# A nanobody interface with thioredoxin

The target is thioredoxin from Laurasiatheria.

Target sequence: MELLEVDLVKAILSKEEFELALKEAGERLVAVDFSATWCGPCRTIKPLFRSLSLKYEDVVFLEVDADECEELLRDLEIICIPTFQFYKNEEKVGEFCGAVKEKLEAIIAELK

Starting nanobody, numbered sequentially along the chain: EVQLLESGGGEVQPGGSLRLSCAASGFTVSDHIMSWYRQAPGKQREWVSTIEPSGTTSYAESVKGRFTISRDNAKNTLYLQMSSLRAEDTAVYYCARIVVYDLGGGTPFRRVWGQGTLVTVKP

Co-folded model of the target and the binder:
């Protein structure tokens, strides 16, 4: 118990949890990291995503694993990881694929 | 032609063991991310286990300690050794190849599925 994960990223385990999280966020920006454990670029950008969750406490940060949530990724037609999607009021307001740190930072700062 | 053919399914008593096989052709199993998934009646397909080219393995929490993914490179075959089987393990089991394309900053991918093999754990 001496080391704690310090971040506000919520792991999404099902399509139903994803939909509920979007509803509960209301007007707040929701940033979603679609990733997989076998994806090198995903691992490289994950620490930034987690640090941003601490910087922007008024933004909801979610992570979704491509293996655990295969149905959700299929339904959203995600074929590239990492993919970052951004929602407000349950509507997608932004999206990009790739471990592009500057773009992740910029889009959250713009859309928050 | 890429093909994945699962076998080894059948009926088994609770606590029993089965070994599933996935014979692959058209590609080398050890060069790819390979996974097992399963789909129980009326439920969504769920991930079971993955083996990476490096040999690194991972498992869904529900099967850790009971299932083992492995491969035999000489036979170009992926395996899932299942033990301590329970009624909730009843499902069609699918072998999957994760095809990954490294084209810059993102990692496009797709899954190539086998046809499935039915495992039934009787009450």
């Amino acid at each position: 118990m001496e080391l704690l994960e310090v971040d506000l990223v919520k792991a999404i385990l099902s399509k139903e949890e994803f939909e509920l999280a979007l509803k509960e966020a209301g007007e707040r920006l929701v940033a979603v990291d679609f990733s997989a454990t076998w994806c090198g670029p995903c691992r490289t950008i994950k620490p930034l995503f987690r640090s941003l969750s601490l910087k922007y406490e008024d933004v909801v940060f979610l992570e979704v694993d491509a293996d655990e949530c295969e149905e959700l990724l299929r339904d959203l037609e995600i074929i590239c990881i990492p993919t970052f999607q951004f929602y407000k009021n349950e509507e997608k307001v932004g999206e990009f694929c790739g471990a592009v740190k500057e773009k992740l930072e910029a889009i959250i700062a713009e859309l928050k | 032609e890429v093909q994945l053919l699962e076998s080894g399914g059948g009926e088994v008593q609770p606590g029993g063991s089965l070994r599933l096989s996935c014979a692959a052709s058209g590609f080398t199993v050890s060069d790819h991310i390979m996974s097992w998934y399963r789909q129980a009646p009326g439920k969504q397909r769920e991930w079971v286990s993955t083996i990476e080219p490096s040999g690194t393995t991972s498992y869904a929490e529900s099967v850790k300690g009971r299932f083992t993914i492995s491969r035999d490179n000489a036979k170009n075959t992926l395996y899932l050794q299942m033990s301590s089987l329970r009624a909730e393990d009843t499902a069609v089991y699918y072998c999957a190849r994760i095809v990954v394309y490294d084209l810059g900053g993102g990692t496009p991918f797709r899954r190539v599925w086998g046809q499935g093999t039915l495992v039934t754990v009787k009450p």

All structures and effects on binding described here are computational predictions, not measurements.

## Around target W38 and the neighboring loops

The first variant, F109V in the binder's CDR3, greatly reduces predicted binding relative to the starting design, our incumbent. F109 lies against target W38, I79, C80 and I81, and its backbone hydrogen-bonds to that of I79. Valine could in principle keep that bond, yet the variant has no reliable pose, which suggests that the large ring matters.

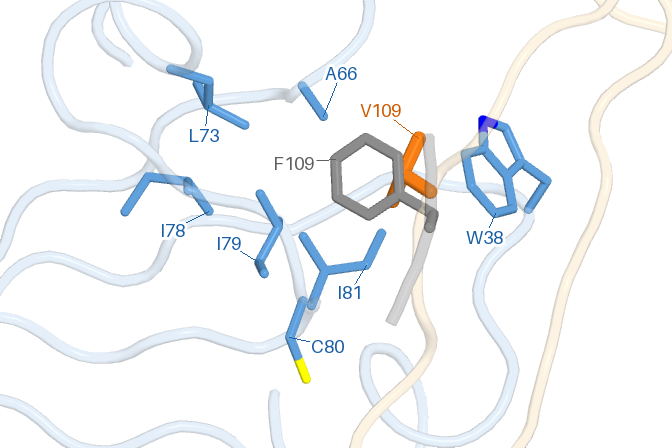
F109V, with the old side chain in gray, the new one in orange, and target W38, A66, L73, I78, I79, C80 and I81 in blue. These views use one predicted model apiece and draw its polar contacts as dashes; some don't hold up in repeat predictions, and the text doesn't count them.

With I33F in CDR1, predicted affinity decreases sharply. Binder I33 rests on target W38, whereas the phenylalanine variant cannot be placed with confidence. Both side chains are hydrophobic, so the likely problem is size or shape.

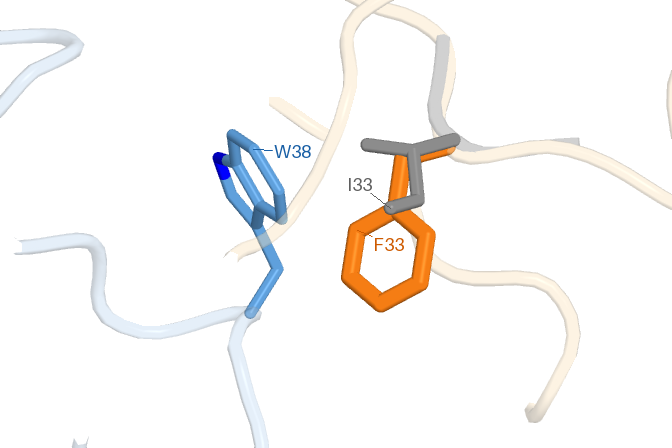
I33F laid onto the earlier design's pose, beside target W38.

F109I also leaves predicted binding greatly reduced. No dependable complex emerges to show what replaces the ring's contacts with target W38 and I79 through I81. Isoleucine has one more carbon than valine, but apparently neither beta-branched side chain fills the space as phenylalanine does.

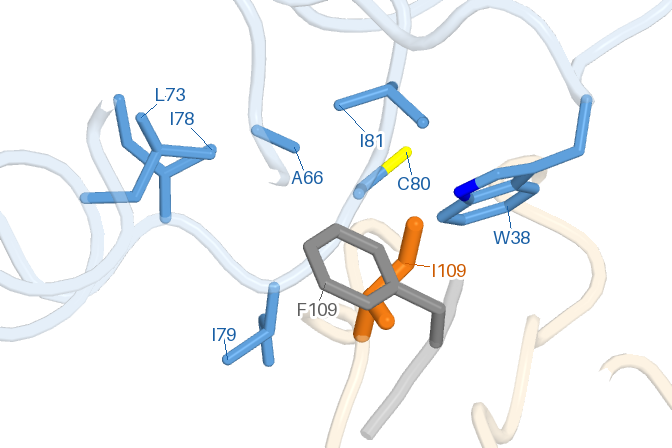
F109I laid onto the earlier pose, with target W38, A66, L73 and I78 through I81.

I98E, in CDR3, brings a large decrease in predicted affinity. Binder I98 is another nonpolar partner of target W38. The variant's pose is uncertain, but glutamate would probably bury a charge beside the indole, with the acidic target D67 nearby.

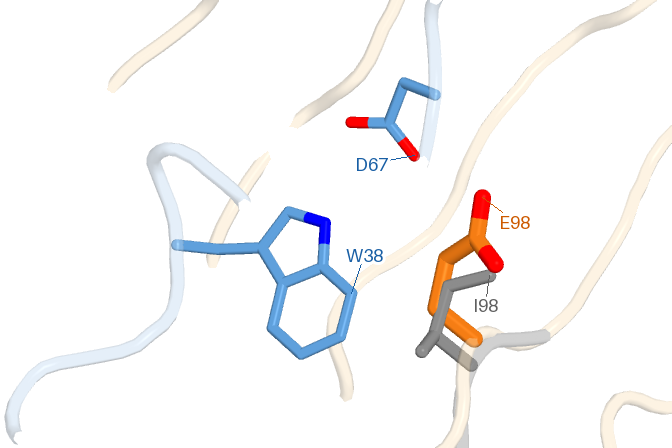
I98E superposed on the earlier pose, with target W38 and D67.

Predicted binding is reduced by V100I in the binder's CDR3. The valine touches target W38, and adding a single carbon leaves the docking in doubt. I read this as a snug contact with little spare room.

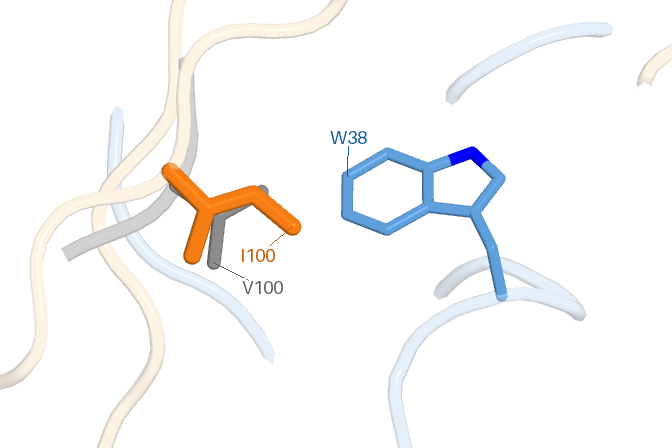
Binder V100I beside target W38.

E52R, in CDR2, decreases predicted affinity. Despite its charge, binder E52 contributes a packing contact with target W38. Arginine is both longer and oppositely charged, and without a trustworthy pose those effects cannot be separated.

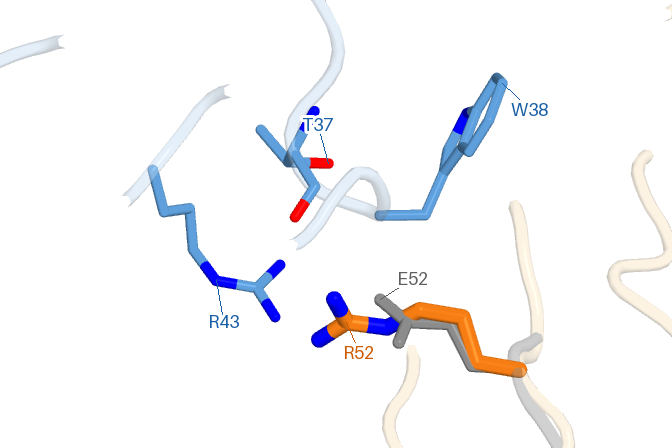
E52R laid onto the earlier pose, with target T37, W38 and R43.

R111M, in CDR3, reduces predicted binding. The arginine hydrogen-bonds to the backbone of target A66, forms a salt bridge with D67 and leans on E70. Methionine has no confidently modelled contacts, and although it offers a long chain, it cannot reproduce either polar interaction.

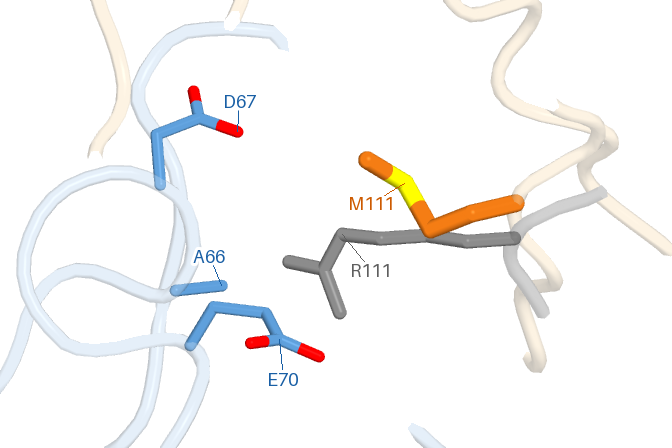
R111M with target A66, D67 and E70.

For E52H, predicted affinity decreases. The glutamate's contact with target W38 gives way to an unresolved arrangement. Since histidine is mostly neutral, a positive charge is unlikely to be the whole difficulty at this position.

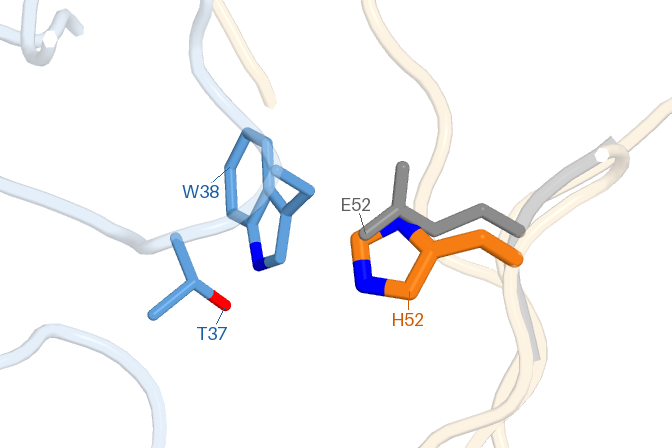
E52H with target T37 and W38.

F109L reduces predicted binding, though less severely than valine or isoleucine does. Leucine branches at the same carbon as phenylalanine and may partly imitate its fit against target W38 and I79 through I81. That remains an inference, because this variant also lacks a convincing pose.

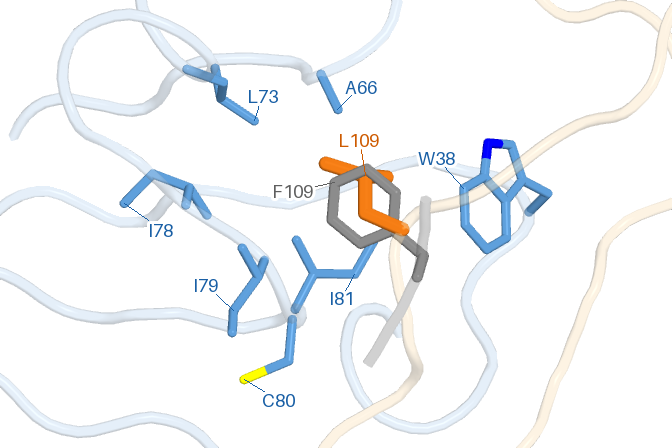
F109L with target W38, A66, L73 and I78 through I81.

With F109M, the decrease in predicted affinity is large. Methionine is long and nonpolar, yet none of the ring's contacts can be confidently recovered. The patch beside target W38 seems to need a broad, rigid surface, which a flexible chain supplies poorly.

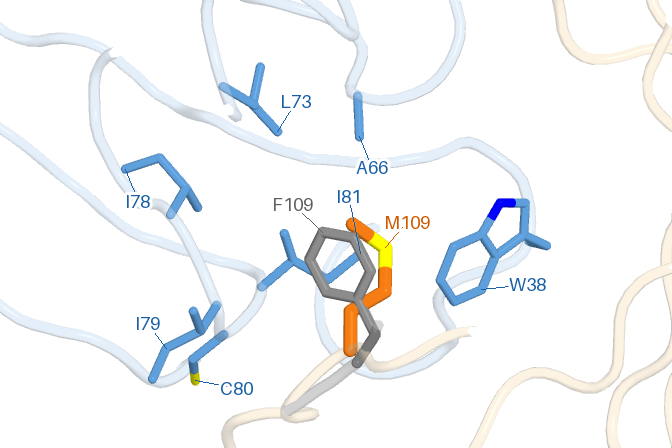
F109M with target W38, A66, L73 and I78 through I81.

E52W strongly reduces predicted binding. One might expect a second indole to stack on target W38 where the glutamate lay, but no credible complex results. All three replacements at binder position 52 are bulkier than glutamate and remove its negative charge, and either change could be responsible.

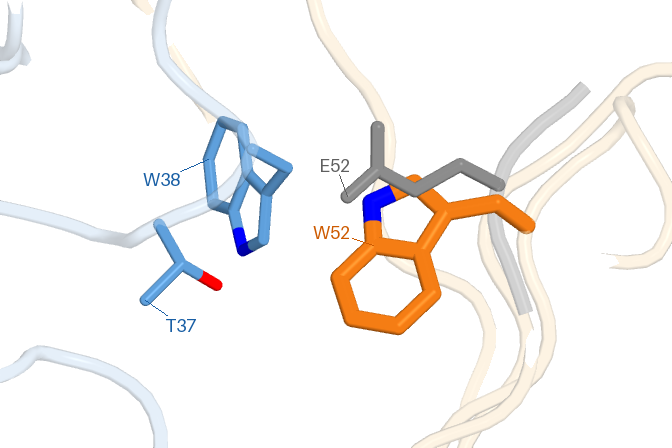
E52W with target T37 and W38.

Predicted affinity decreases steeply with I98S. The binder's placement becomes uncertain, and serine is probably too small and polar to cover target W38 as isoleucine does. Together with the glutamate result, this argues for hydrophobic bulk at binder position 98.

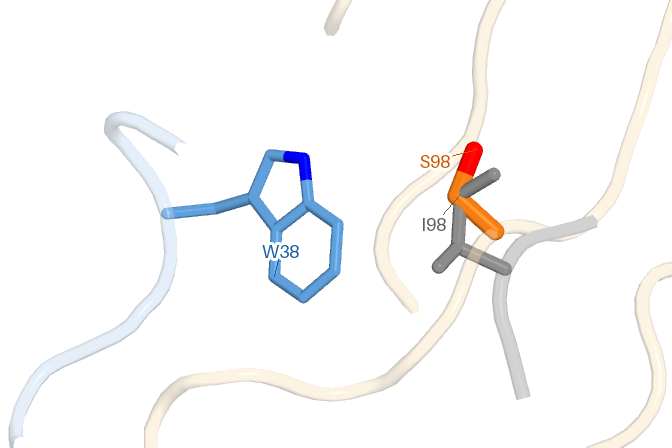
I98S superposed on the earlier pose, beside target W38.

R111S greatly reduces predicted binding, so the starting design remains the incumbent. The arginine's contacts with target A66, D67 and E70 have no reliably modelled counterpart. Serine may fare worse than methionine because it gives up the long packing chain as well as the charged tip.

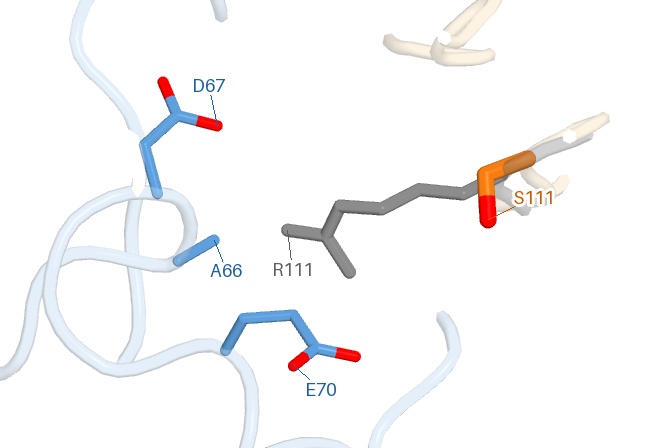
R111S laid onto the earlier pose, with target A66, D67 and E70.

## CDR3 beside target C97 to V100

G105D, in CDR3, improves predicted binding and becomes the incumbent. Aspartate keeps the glycine's main-chain hydrogen bond with target A99 and adds packing against target V100. Elsewhere, binder W113 comes to rest on target E70, while binder T107 loses its packing on target I81 and a hydrogen bond to that residue's backbone. The aspartate forms no salt bridge, so the benefit may come from packing or a shift in the loop rather than from charge.

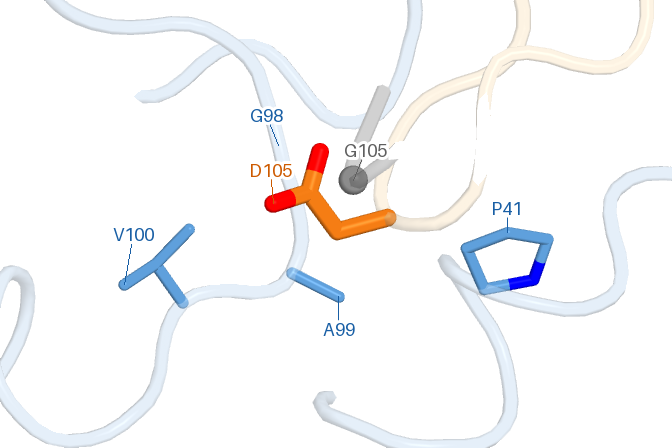
G105D with target P41, G98, A99 and V100.

Adding G106M produces a large increase in predicted affinity, and it is carried forward with D105. The glycine only grazes target P41, C80, I81, P82 and G98, whereas methionine settles against C80, C97 and G98. A flexible, nonpolar side chain plausibly fills space left empty beside the two cysteines. Binder framework residue R45 also gains a salt bridge with target E70, which may contribute.

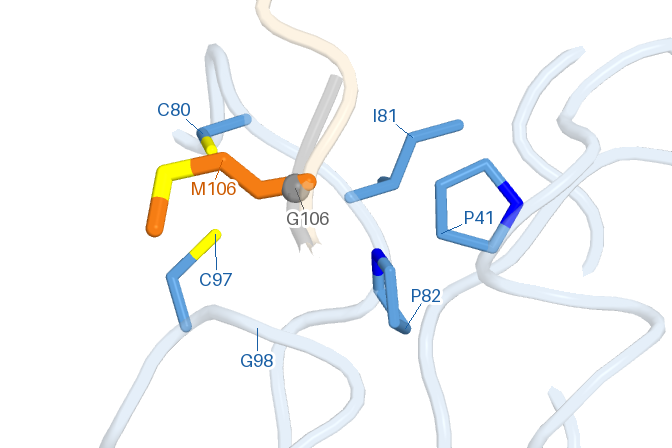
G106M with target P41, C80, I81, P82, C97 and G98.

## The acidic patch at target D67 and E70

On this background, R111L reduces predicted binding and is not kept. In the incumbent, R111 hydrogen-bonds to the backbone of target A66 and lies against E70, although its salt bridge with D67 is no longer seen. Leucine loses the hydrogen bond and scarcely reaches E70. As with methionine and serine, the likely lesson is that this position needs both length and a hydrogen-bond donor at the tip.

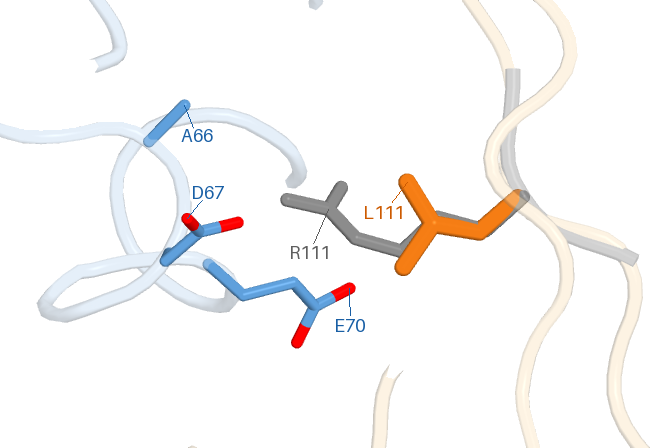
R111L with target A66, D67 and E70.

## CDR3 along target I79 to I81 and the flanking loops

Predicted affinity increases with P108M, which joins the incumbent. The CDR3 proline touches target C80, while methionine spans both I79 and C80, and binder F109 gives up its own contact with C80. Covering the hydrophobic I79 is a reasonable explanation, though releasing proline's constraint on the backbone could also help.

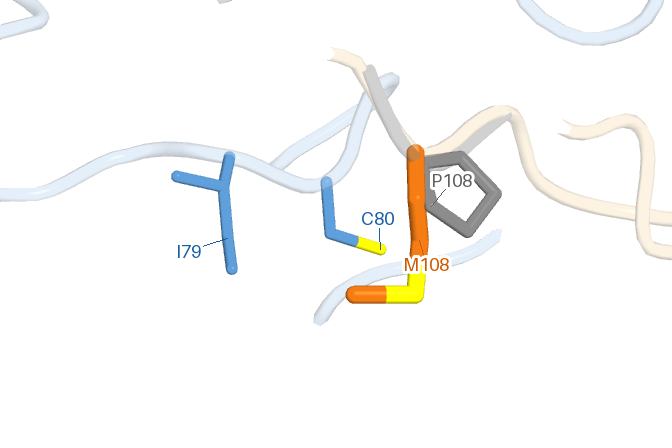
P108M with target I79 and C80.

With T107F, predicted binding is improved, and this variant takes over as the incumbent. Phenylalanine retains the threonine's main-chain hydrogen bond with target I81 and lays its ring against W38, C39 and P41. That largely nonpolar surface suits an aromatic group. The new packing apparently outweighs the loss of packing between binder D105 and target A99, and between binder M108 and target C80.

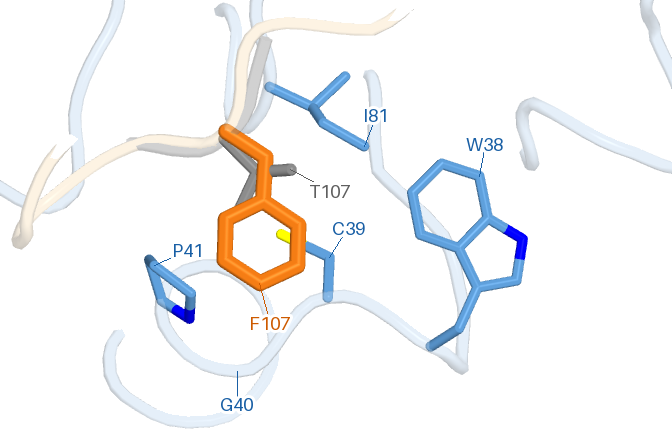
T107F with target W38, C39, G40, P41 and I81.

D105I leaves predicted binding essentially unchanged, so the aspartate stays. Both residues make the backbone hydrogen bond with target A99, and isoleucine adds a contact with G98 to no evident benefit. That such different side chains perform alike suggests that the charge at binder position 105 matters little.

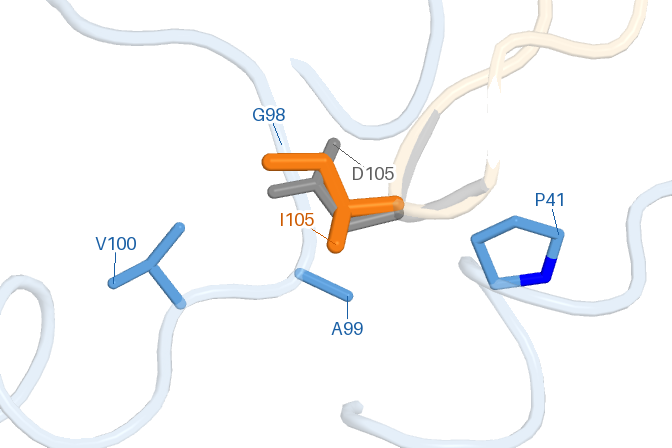
D105I with target P41, G98, A99 and V100.

## The interface as a whole

The best design overall is G105D+G106M+T107F+P108M, whose predicted binding is greatly improved over the start. Its four substitutions are consecutive in CDR3, and its interface is modelled with confidence.

Final sequence: EVQLLESGGGEVQPGGSLRLSCAASGFTVSDHIMSWYRQAPGKQREWVSTIEPSGTTSYAESVKGRFTISRDNAKNTLYLQMSSLRAEDTAVYYCARIVVYDLGDMFMFRRVWGQGTLVTVKP

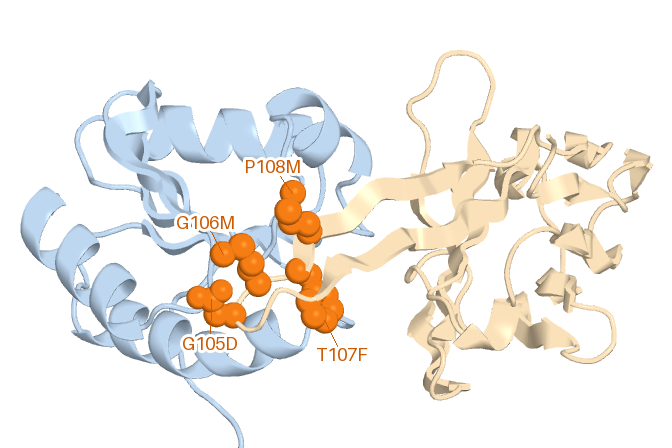
The final complex, with the target in pale blue, the binder in pale orange and the side chains that differ from the start as orange spheres.

The predictions favor a binder that closely surrounds target W38. Here that means phenylalanine at binder position 109, isoleucine at 33 and 98, valine at 100 and glutamate at 52. A further aromatic ring at 107 extends the coverage to target C39 and P41.

They also favor a CDR3 held by its backbone, with binder positions 105, 107 and 109 hydrogen-bonded to target A99, I81 and I79, respectively. Between these anchors, long nonpolar side chains do well: binder M106, the largest single gain, covers target C80, C97 and G98, and binder M108 covers target I79. Position 105 accepts either aspartate or isoleucine.

At the acidic patch, the preferred residue at binder position 111 is arginine, which reaches the backbone of target A66 and lies along E70. The modelled framework adds Y37, R45 and W113 against target E70, Q44 against target E71, and W47 against target D67 and E68, although no variant tests these framework positions.

The changes to avoid, on these predictions, are bulkier residues at binder positions 33, 52 and 100, polar or charged ones at 98, nonaromatic ones at 109, and loss of the arginine at 111.